The target was a Knr4/Smi1-like domain-containing protein from an unclassified member of the Spirochaetota.

Target sequence: MGNTYKALKKSFGKYAVPDMLKELCDYWDNNPYYFAGSIEIQADEEHIAHDWFGDIEEGYSKVLPFGIDGAGSLIGFWLYEDGMTPDNAPVIFLSSEGVGSTVIADNLADYLVMLTANRDYVPFDGEFLEYEEEQRGESGEYRAWLKSKFGLDPVDDPEPLWEKGKSRHPDFEEWAESL

Starting binder sequence: EIDELLKEVKEKVKNPEKFKTYRPLVFRARRIDVRRRFLLRRYGKLSEEDKEELKEMKEELIESLKEFLAQ

Folding the sequences together gives this model.
Amino acid sequence: MGNTYKALKKSFGKYAVPDMLKELCDYWDNNPYYFAGSIEIQADEEHIAHDWFGDIEEGYSKVLPFGIDGAGSLIGFWLYEDGMTPDNAPVIFLSSEGVGSTVIADNLADYLVMLTANRDYVPFDGEFLEYEEEQRGESGEYRAWLKSKFGLDPVDDPEPLWEKGKSRHPDFEEWAESL
Amino acid sequence: EIDELLKEVKEKVKNPEKFKTYRPLVFRARRIDVRRRFLLRRYGKLSEEDKEELKEMKEELIESLKEFLAQ
Repeated sequence: MGNTYKALKKSFGKYAVPDMLKELCDYWDNNPYYFAGSIEIQADEEHIAHDWFGDIEEGYSKVLPFGIDGAGSLIGFWLYEDGMTPDNAPVIFLSSEGVGSTVIADNLADYLVMLTANRDYVPFDGEFLEYEEEQRGESGEYRAWLKSKFGLDPVDDPEPLWEKGKSRHPDFEEWAESL
Repeated sequence: EIDELLKEVKEKVKNPEKFKTYRPLVFRARRIDVRRRFLLRRYGKLSEEDKEELKEMKEELIESLKEFLAQ
């Protein structure tokens, strides 16, 4: 119990894992199937962020991955300036395709709400996928859990939260590509 | 086999800028593994169609890696 949290705590090093993310790790560990598209909650034990940034420390040292999607893209916190912690950091999507990376949400809470829409982000199109019913995860229990645990209401449309995160962090894409 | 080819690709990239250009090759092996895990976790097994899809992805990746190394 808590194997995902244990791995995240180790990979986060000096940074504390937010309480909300710890609870999400417990949810993920205790549920037998996907709850939000193809998203998995996972520590970057294999250092995939190093590969994403070509071993450039100025890149990978500012990212704390905590998830992946079905295409192998990384989800994590972007600590873009000194003094930041995961509790106040935006959540980013690092595309496995090398293009289309984005700030996916302004903060962790917004990201967890975004997941209730049960749609994967598609970097090529810059949009959220409308899955066929047989490909969708079980979102009903997740939506109820999120509301019960944190008082957060689910959404059907993830785009307003995505646009909010992008508008508040307009320099992410240029930063990621400059490295 | 793919792991060995990936190590060779990373060693042959002379600077970080060229590595960014070939980044999708580095990540394609990861995509295959993630796809396999997703199918197994979601459905409990791999259909014959799934197995063929994964095999094709692997063959295409191996070919692409060998082409990169031959340059």

Every structure and every binding outcome described here was computed by a model; none was measured.

### R30→Y, F38→M and L40→I

The starting design served as the first reference. All three replacements lay on the binder's helix 2. R30 rested against the target's I48 and hydrogen-bonded to the backbone of its G72. F38 lay against the target's Y34, while L40 had no lasting contact with the target.

With R30→Y, F38→M and L40→I, this binder was predicted to grip the target far better, and it became the reference. Y30 kept I48 and added both contact and a hydrogen bond with the target's D51. M38 stayed on Y34, and I40 still touched nothing. A likely contributor was Y30, whose hydroxyl can bond to an acidic residue while its ring covers a greasy one, but the three changes were not separated.

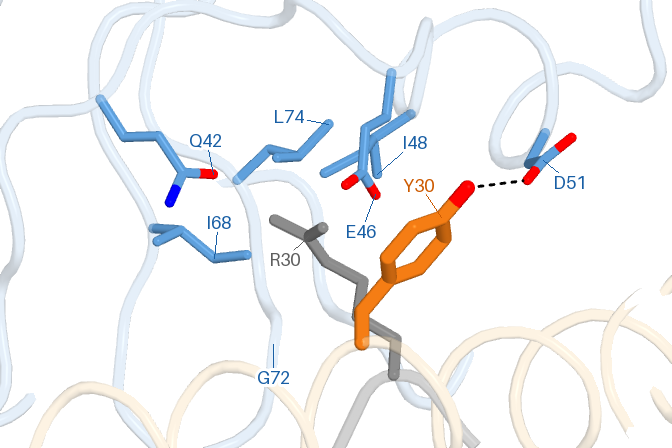
Close-up of R30→Y near the target's I48, D51 and G72, with the old side chain gray, the new one orange and the target's residues blue. These views use one predicted model apiece and draw its polar contacts as dashes; the discussion ignores those that don't recur across predictions.

### F19→Y, R31→I and V34→S

These three positions also lay on helix 2. In the reference, F19 sat against the target's W52, F53 and G54, R31 against its A71, and V34 against its I68 and G70.

Owing to F19→Y, R31→I and V34→S, the complex was expected to weaken. Y19 now touched D51 and G54 and hydrogen-bonded to the backbone of D51, but lost W52 and F53. I31 stayed on A71, while S34 kept G70 and lost I68. Serine is smaller and more polar than valine, which probably suited the greasy I68 poorly. The reference stood.

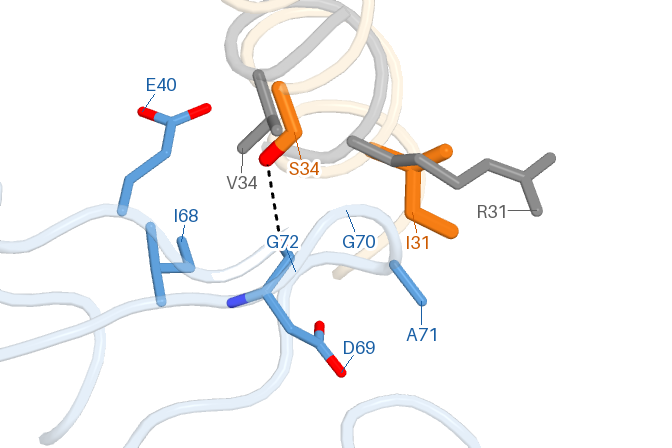
Close-up of V34→S and R31→I, with the target's I68, G70 and A71.

### K10→F and R23→F

K10, on helix 1, formed a salt bridge with the target's D51. R23, on helix 2, lay against the target's W52 and hydrogen-bonded to that residue's backbone.

Against the reference, the K10→F and R23→F variant lost heavily on predicted affinity. The model offered no trustworthy placement for either phenylalanine, so no new contacts can be read. Both replacements removed a positive charge, and phenylalanine cannot make a salt bridge with D51; that may have contributed. The reference was kept.

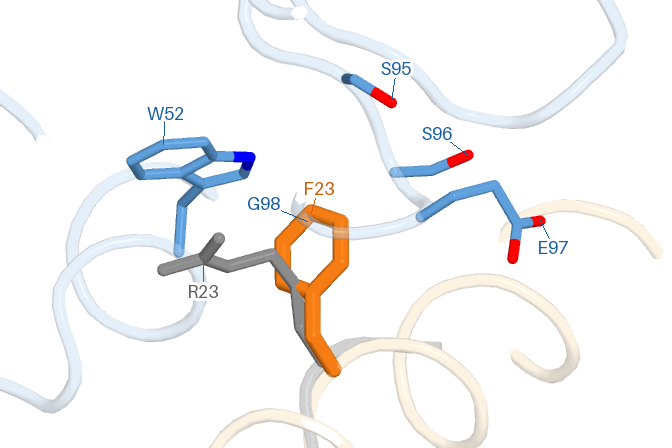
Close-up of R23→F laid onto the earlier design's pose, with the target's W52, S96 and E97.

### K10→L and R23→Q

The same two positions changed again, this time to leucine and glutamine. The reference still had K10 paired with the target's D51 and R23 held at its W52.

K10→L and R23→Q together weakened predicted binding, though less severely than the phenylalanine pair. Q23 preserved both the contact with W52 and the bond to its backbone. L10 only grazed D51. The visible loss was therefore at position 10, where an uncharged side chain probably could not replace lysine's attraction to an acid. The reference did not change.

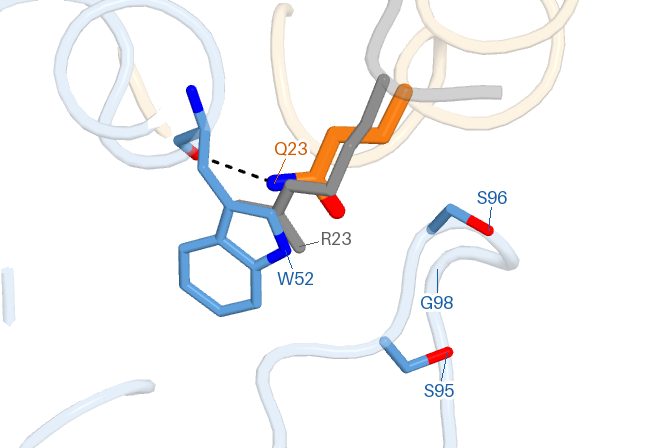
Close-up of R23→Q, with the target's W52, S95 and S96.

### K10→L and F27→L

K10→L returned, now beside a replacement on helix 2. F27 reached four target residues: I48, D51, W52 and S96.

With K10→L and F27→L, this binder was predicted to grip the target worse. L10 had no lasting contact, and L27 kept D51, W52 and S96 but lost I48. Elsewhere, the binder's R31 gained S96 and V34 gained G72, while F19 lost F53 and R41 lost a bond to the backbone of W28. Leucine is smaller than phenylalanine and has no ring, so it probably filled this site less well. The reference remained in place.

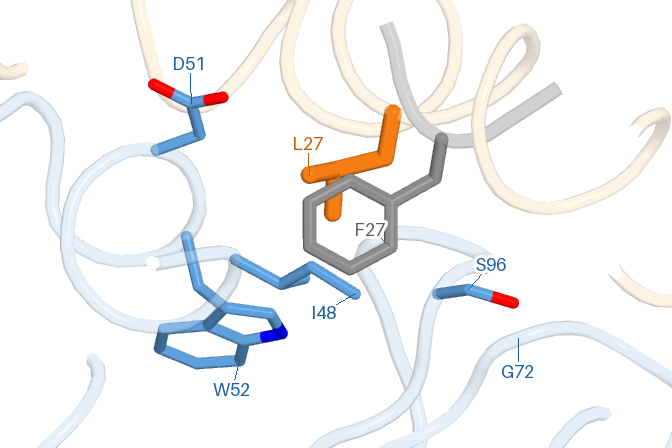
Close-up of F27→L, with the target's I48, D51, W52 and S96.

### F19→M and R23→W

Both replacements were on helix 2. F19 lay against the target's W52, F53 and G54; R23 touched W52 and bonded to its backbone.

Owing to F19→M and R23→W, the complex was predicted to weaken greatly. Neither new side chain received a reliable position, so their contacts cannot be compared. Tryptophan offers a large aromatic surface but lacks arginine's charge, a possible reason it was a poor substitute at 23. The reference was retained.

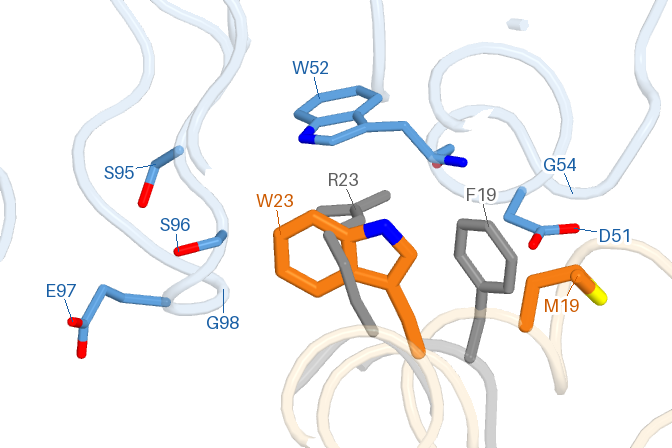
Close-up of R23→W and F19→M, with the target's W52, G54 and E97.

### T21→V and L39→P

T21 and L39, both on helix 2, had no lasting contact with the target.

Against the reference, the T21→V and L39→P variant won on predicted affinity and became the new reference. V21 and P39 made no lasting contact either. Two bonds appeared elsewhere: the binder's R35 to the backbone of the target's G70, and its R41 to the backbone of Y33. Nothing in the contacts shows how the replacements brought this about, or which one mattered.

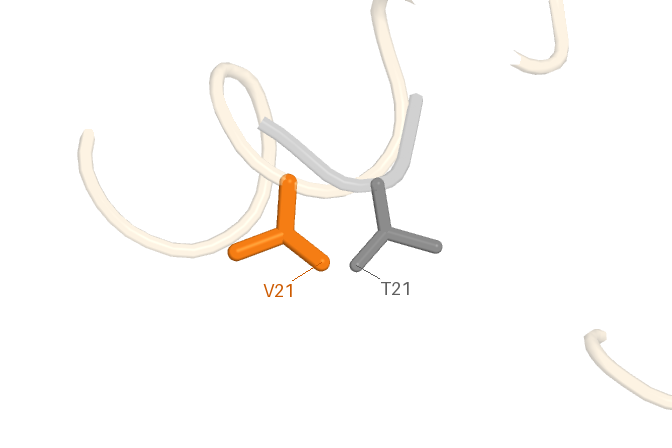
Close-up of T21→V, with no target residue near enough to be drawn.

### R23→K and V34→M

R23 still held the target's W52 by contact and a backbone bond. V34 lay against the target's I68 and G70.

R23→K and V34→M weakened predicted binding. K23 retained both of R23's interactions, and M34 kept I68 and G70 while adding E40. K10 also gained a salt bridge with the target's D55. Against these, the binder's K20 lost its bond to the backbone of E177, P24 lost E97, and R35 lost its bond to G70. Methionine's extra length may have disturbed a site that valine fitted, but this remains uncertain. The reference stayed as it was.

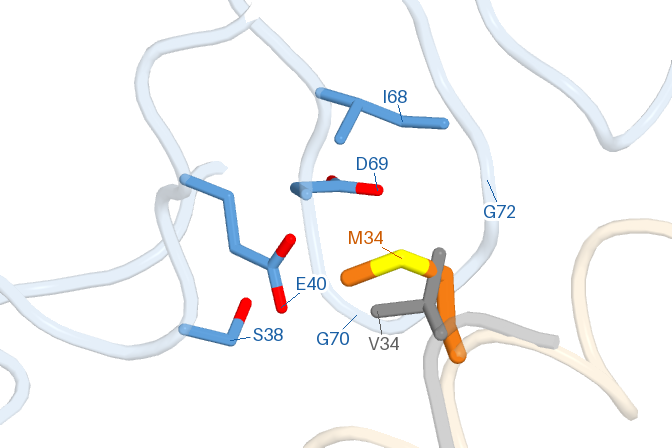
Close-up of V34→M, with the target's E40, I68 and G70.

### F19→H and V34→L

In the current reference, F19 touched the target's D51 and G54, and V34 its I68 and G70.

With F19→H and V34→L, this binder was modelled as gripping the target worse. H19 touched F53 and G54 and bonded to the backbone of W52. L34 kept I68 but lost G70. The binder's P24, R35 and R41 also lost contacts with E97, G70 and Y33 respectively. Histidine's bond evidently did not make up for the whole set of changes; its smaller, more polar ring may have been a drawback. The reference carried on.

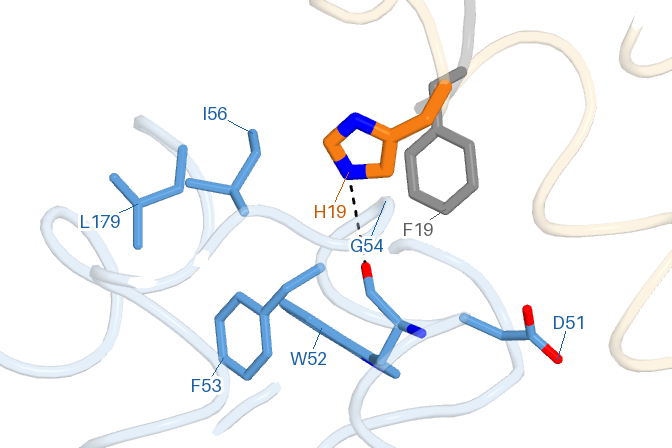
Close-up of F19→H, with the target's W52, F53 and G54.

### R23→A, F27→M and V34→N

Three contacting positions on helix 2 changed together: R23 at the target's W52, F27 across I48, D51, W52 and S96, and V34 at I68 and G70.

Owing to R23→A, F27→M and V34→N, the complex was predicted to weaken greatly. None of the new side chains was placed reliably. Alanine is too short to replace arginine's reach, and asparagine is polar where valine met a greasy residue, so several losses may have combined. The reference was unchanged.

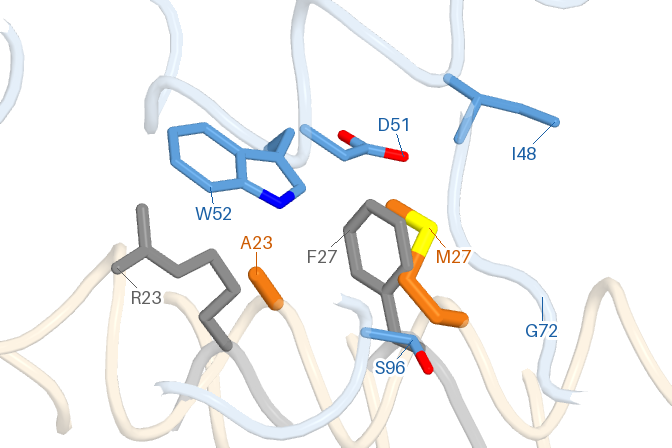
Close-up of F27→M and R23→A, with the target's I48, D51, W52 and S96.

### E11→K, Y30→R and M38→F

E11, on helix 1, had no lasting target contact. Y30 touched the target's I48 and D51 and hydrogen-bonded to D51, while M38 lay against Y34 and S38. The replacements at 30 and 38 restored the starting residues.

Against the reference, the E11→K, Y30→R and M38→F variant lost heavily on predicted affinity. R30 kept only I48, F38 touched Y34 and Q135, and K11 touched nothing. The binder's F27 also lost D51. Losing tyrosine's link to D51 is a plausible cause, although E11→K clouds the comparison. The reference held.

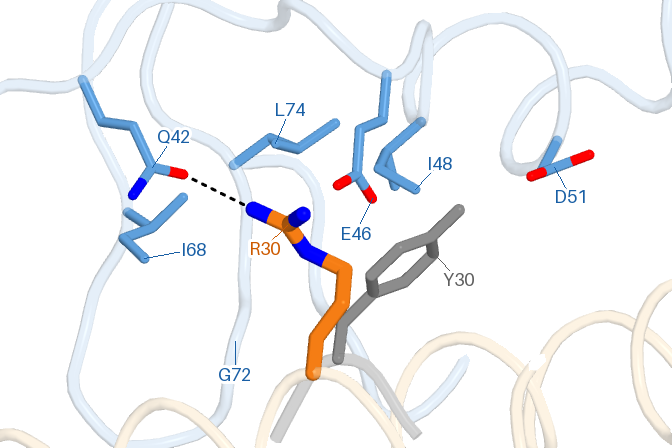
Close-up of Y30→R, with the target's I48, D51 and G72.

### F27→N and R31→E

F27 covered the target's I48, D51, W52 and S96. R31 touched A71, bonded to its backbone, and formed a salt bridge with E97.

F27→N and R31→E greatly weakened predicted binding. No dependable placement emerged for either residue. Glutamate at 31 would set a negative charge toward the acidic E97, and asparagine gives up phenylalanine's greasy ring; either could have hurt. The reference was kept.

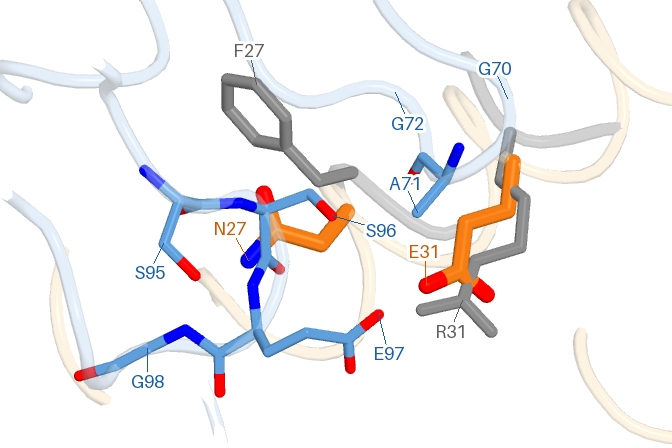
Close-up of F27→N and R31→E laid onto the earlier design's pose, with the target's A71, S96 and E97.

### K20→R, Y30→F and R41→I

On helix 2, K20 bonded to the backbones of the target's E177 and L179. Y30 held I48 and D51. R41 touched W28, P32, Y33 and Y34 and bonded to the backbones of W28, N31 and Y33.

With K20→R, Y30→F and R41→I, this binder was predicted to grip the target far worse. The new side chains had no reliable placement. Isoleucine cannot form arginine's side-chain hydrogen bonds, and phenylalanine lacks the hydroxyl of tyrosine, so both changes may have cost polar contacts. The reference remained.

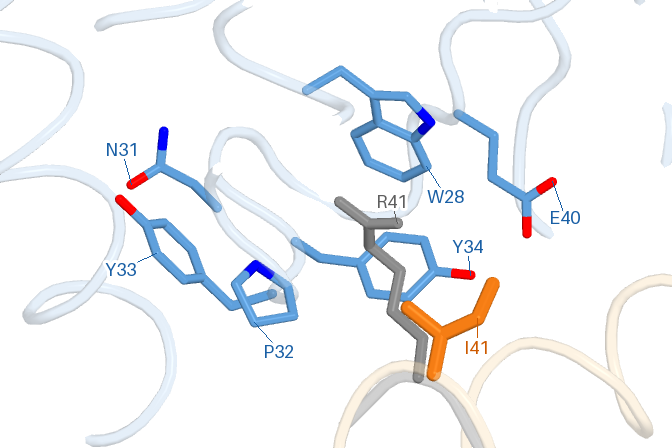
Close-up of R41→I laid onto the earlier design's pose, with the target's W28, Y33 and Y34.

### P24→R and Y43→K

P24, on helix 2, lay against the target's E97. Y43, in the loop after that helix, had no lasting target contact.

Owing to P24→R and Y43→K, the complex was predicted to strengthen, and this design became the reference. R24 made only marginal contact with E97, while K43 settled against Y33. The binder's K10 exchanged its salt bridge with D51 for one with D55, Y22 gained a hydrogen bond to D51, and M38 reached G70. F19 lost D51, and K20 lost its bond to E177. Added positive charge may suit this acidic surface, but the two replacements were not tested apart.

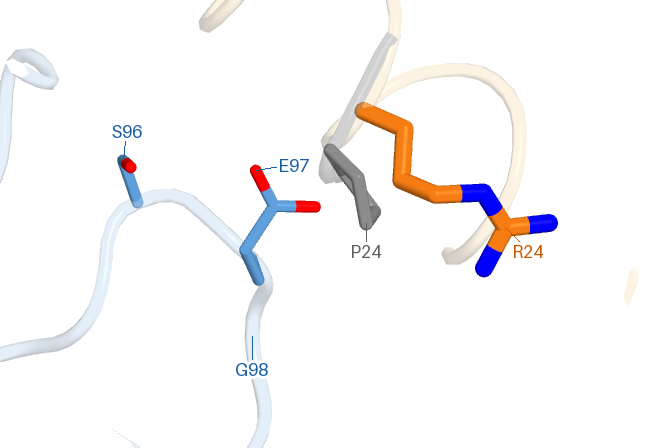
Close-up of P24→R, with the target's S96, E97 and G98.

### V26→I and R31→A

On helix 2, V26 lay against the target's D51, while R31 touched A71 and formed a salt bridge with E97.

Against the reference, the V26→I and R31→A variant lost on predicted affinity. I26 still met D51 and A31 still met A71, but the salt bridge with E97 was gone, as expected for an uncharged side chain. The binder's R41 also lost its contact and salt bridge with E40, and K43 lost Y33, although R35 regained its bond to G70. The reference was left in place.

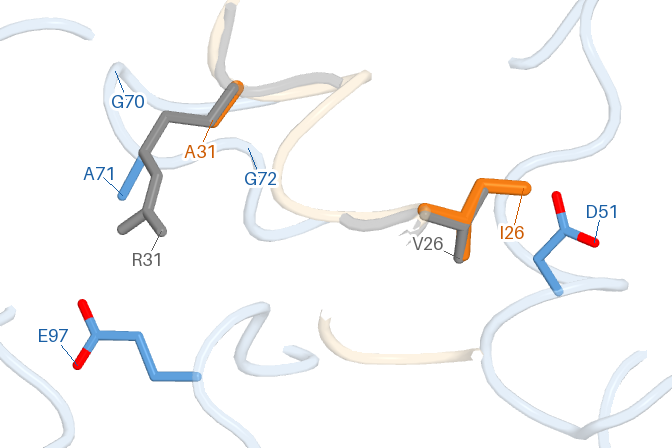
Close-up of R31→A and V26→I, with the target's D51, A71 and E97.

### F19→L and K43→R

F19 now lay against the target's G54, and K43 against its Y33.

F19→L and K43→R greatly weakened predicted binding. L19 still touched G54, but R43 had no lasting contact. Leucine lacks phenylalanine's aromatic ring, which may matter at 19, yet the contacts do not account for so large a drop. The reference was unchanged.

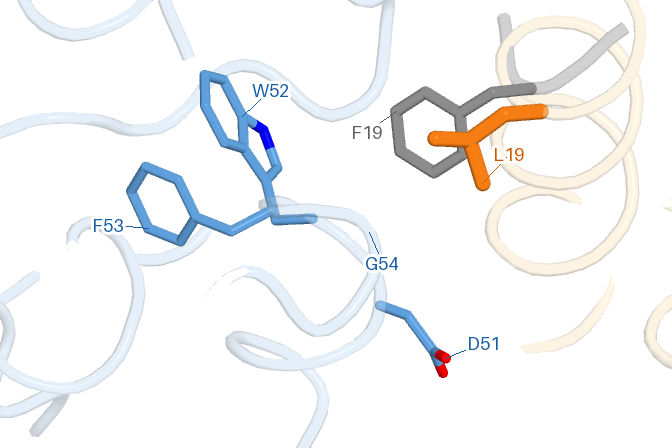
Close-up of F19→L, with the target's W52, F53 and G54.

### The final design and its lessons

The best predicted design was the one carrying P24→R and Y43→K on top of the earlier gains. It was predicted to bind far better than the starting design.

Final binder sequence: EIDELLKEVKEKVKNPEKFKVYRRLVFRAYRIDVRRRMPIRRKGKLSEEDKEELKEMKEELIESLKEFLAQ

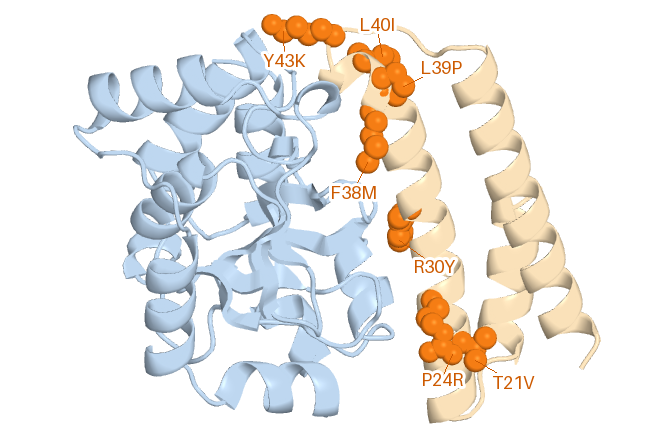
The whole final complex, with the target pale blue, the binder pale orange and the side chains that differ from the start shown as orange spheres.

The predictions favor a binder whose second helix carries most of the interface. Its center wants aromatic side chains: F27 across the target's I48, D51, W52 and S96, and Y30 against I48 with a hydrogen bond to D51. Leucine, methionine and asparagine at 27 all appeared in weaker designs, as did arginine and phenylalanine at 30 after tyrosine was in place. F19 also seems best left alone, since tyrosine, methionine, histidine and leucine all came with losses.

Around that center, the target's acids favor positive charge. K10 pairs with D55, R31 with E97, and R37 and R41 with E40. Leucine or phenylalanine at 10, isoleucine at 41, and isoleucine, alanine or glutamate at 31 all accompanied weaker predictions. At 23, arginine's hold on W52 was never bettered, though lysine and glutamine reproduced its contacts. Position 34 favors compact, greasy valine beside I68 and G70; serine, asparagine, leucine and methionine all came with losses.

What to avoid, then, is losing the aromatic center, stripping the positive charges that face acids, or putting polar or bulkier groups at 34. These lessons stay tentative because every trial combined replacements. The gains with T21→V and L39→P, which touched nothing, are a reminder that contacts alone do not explain every prediction.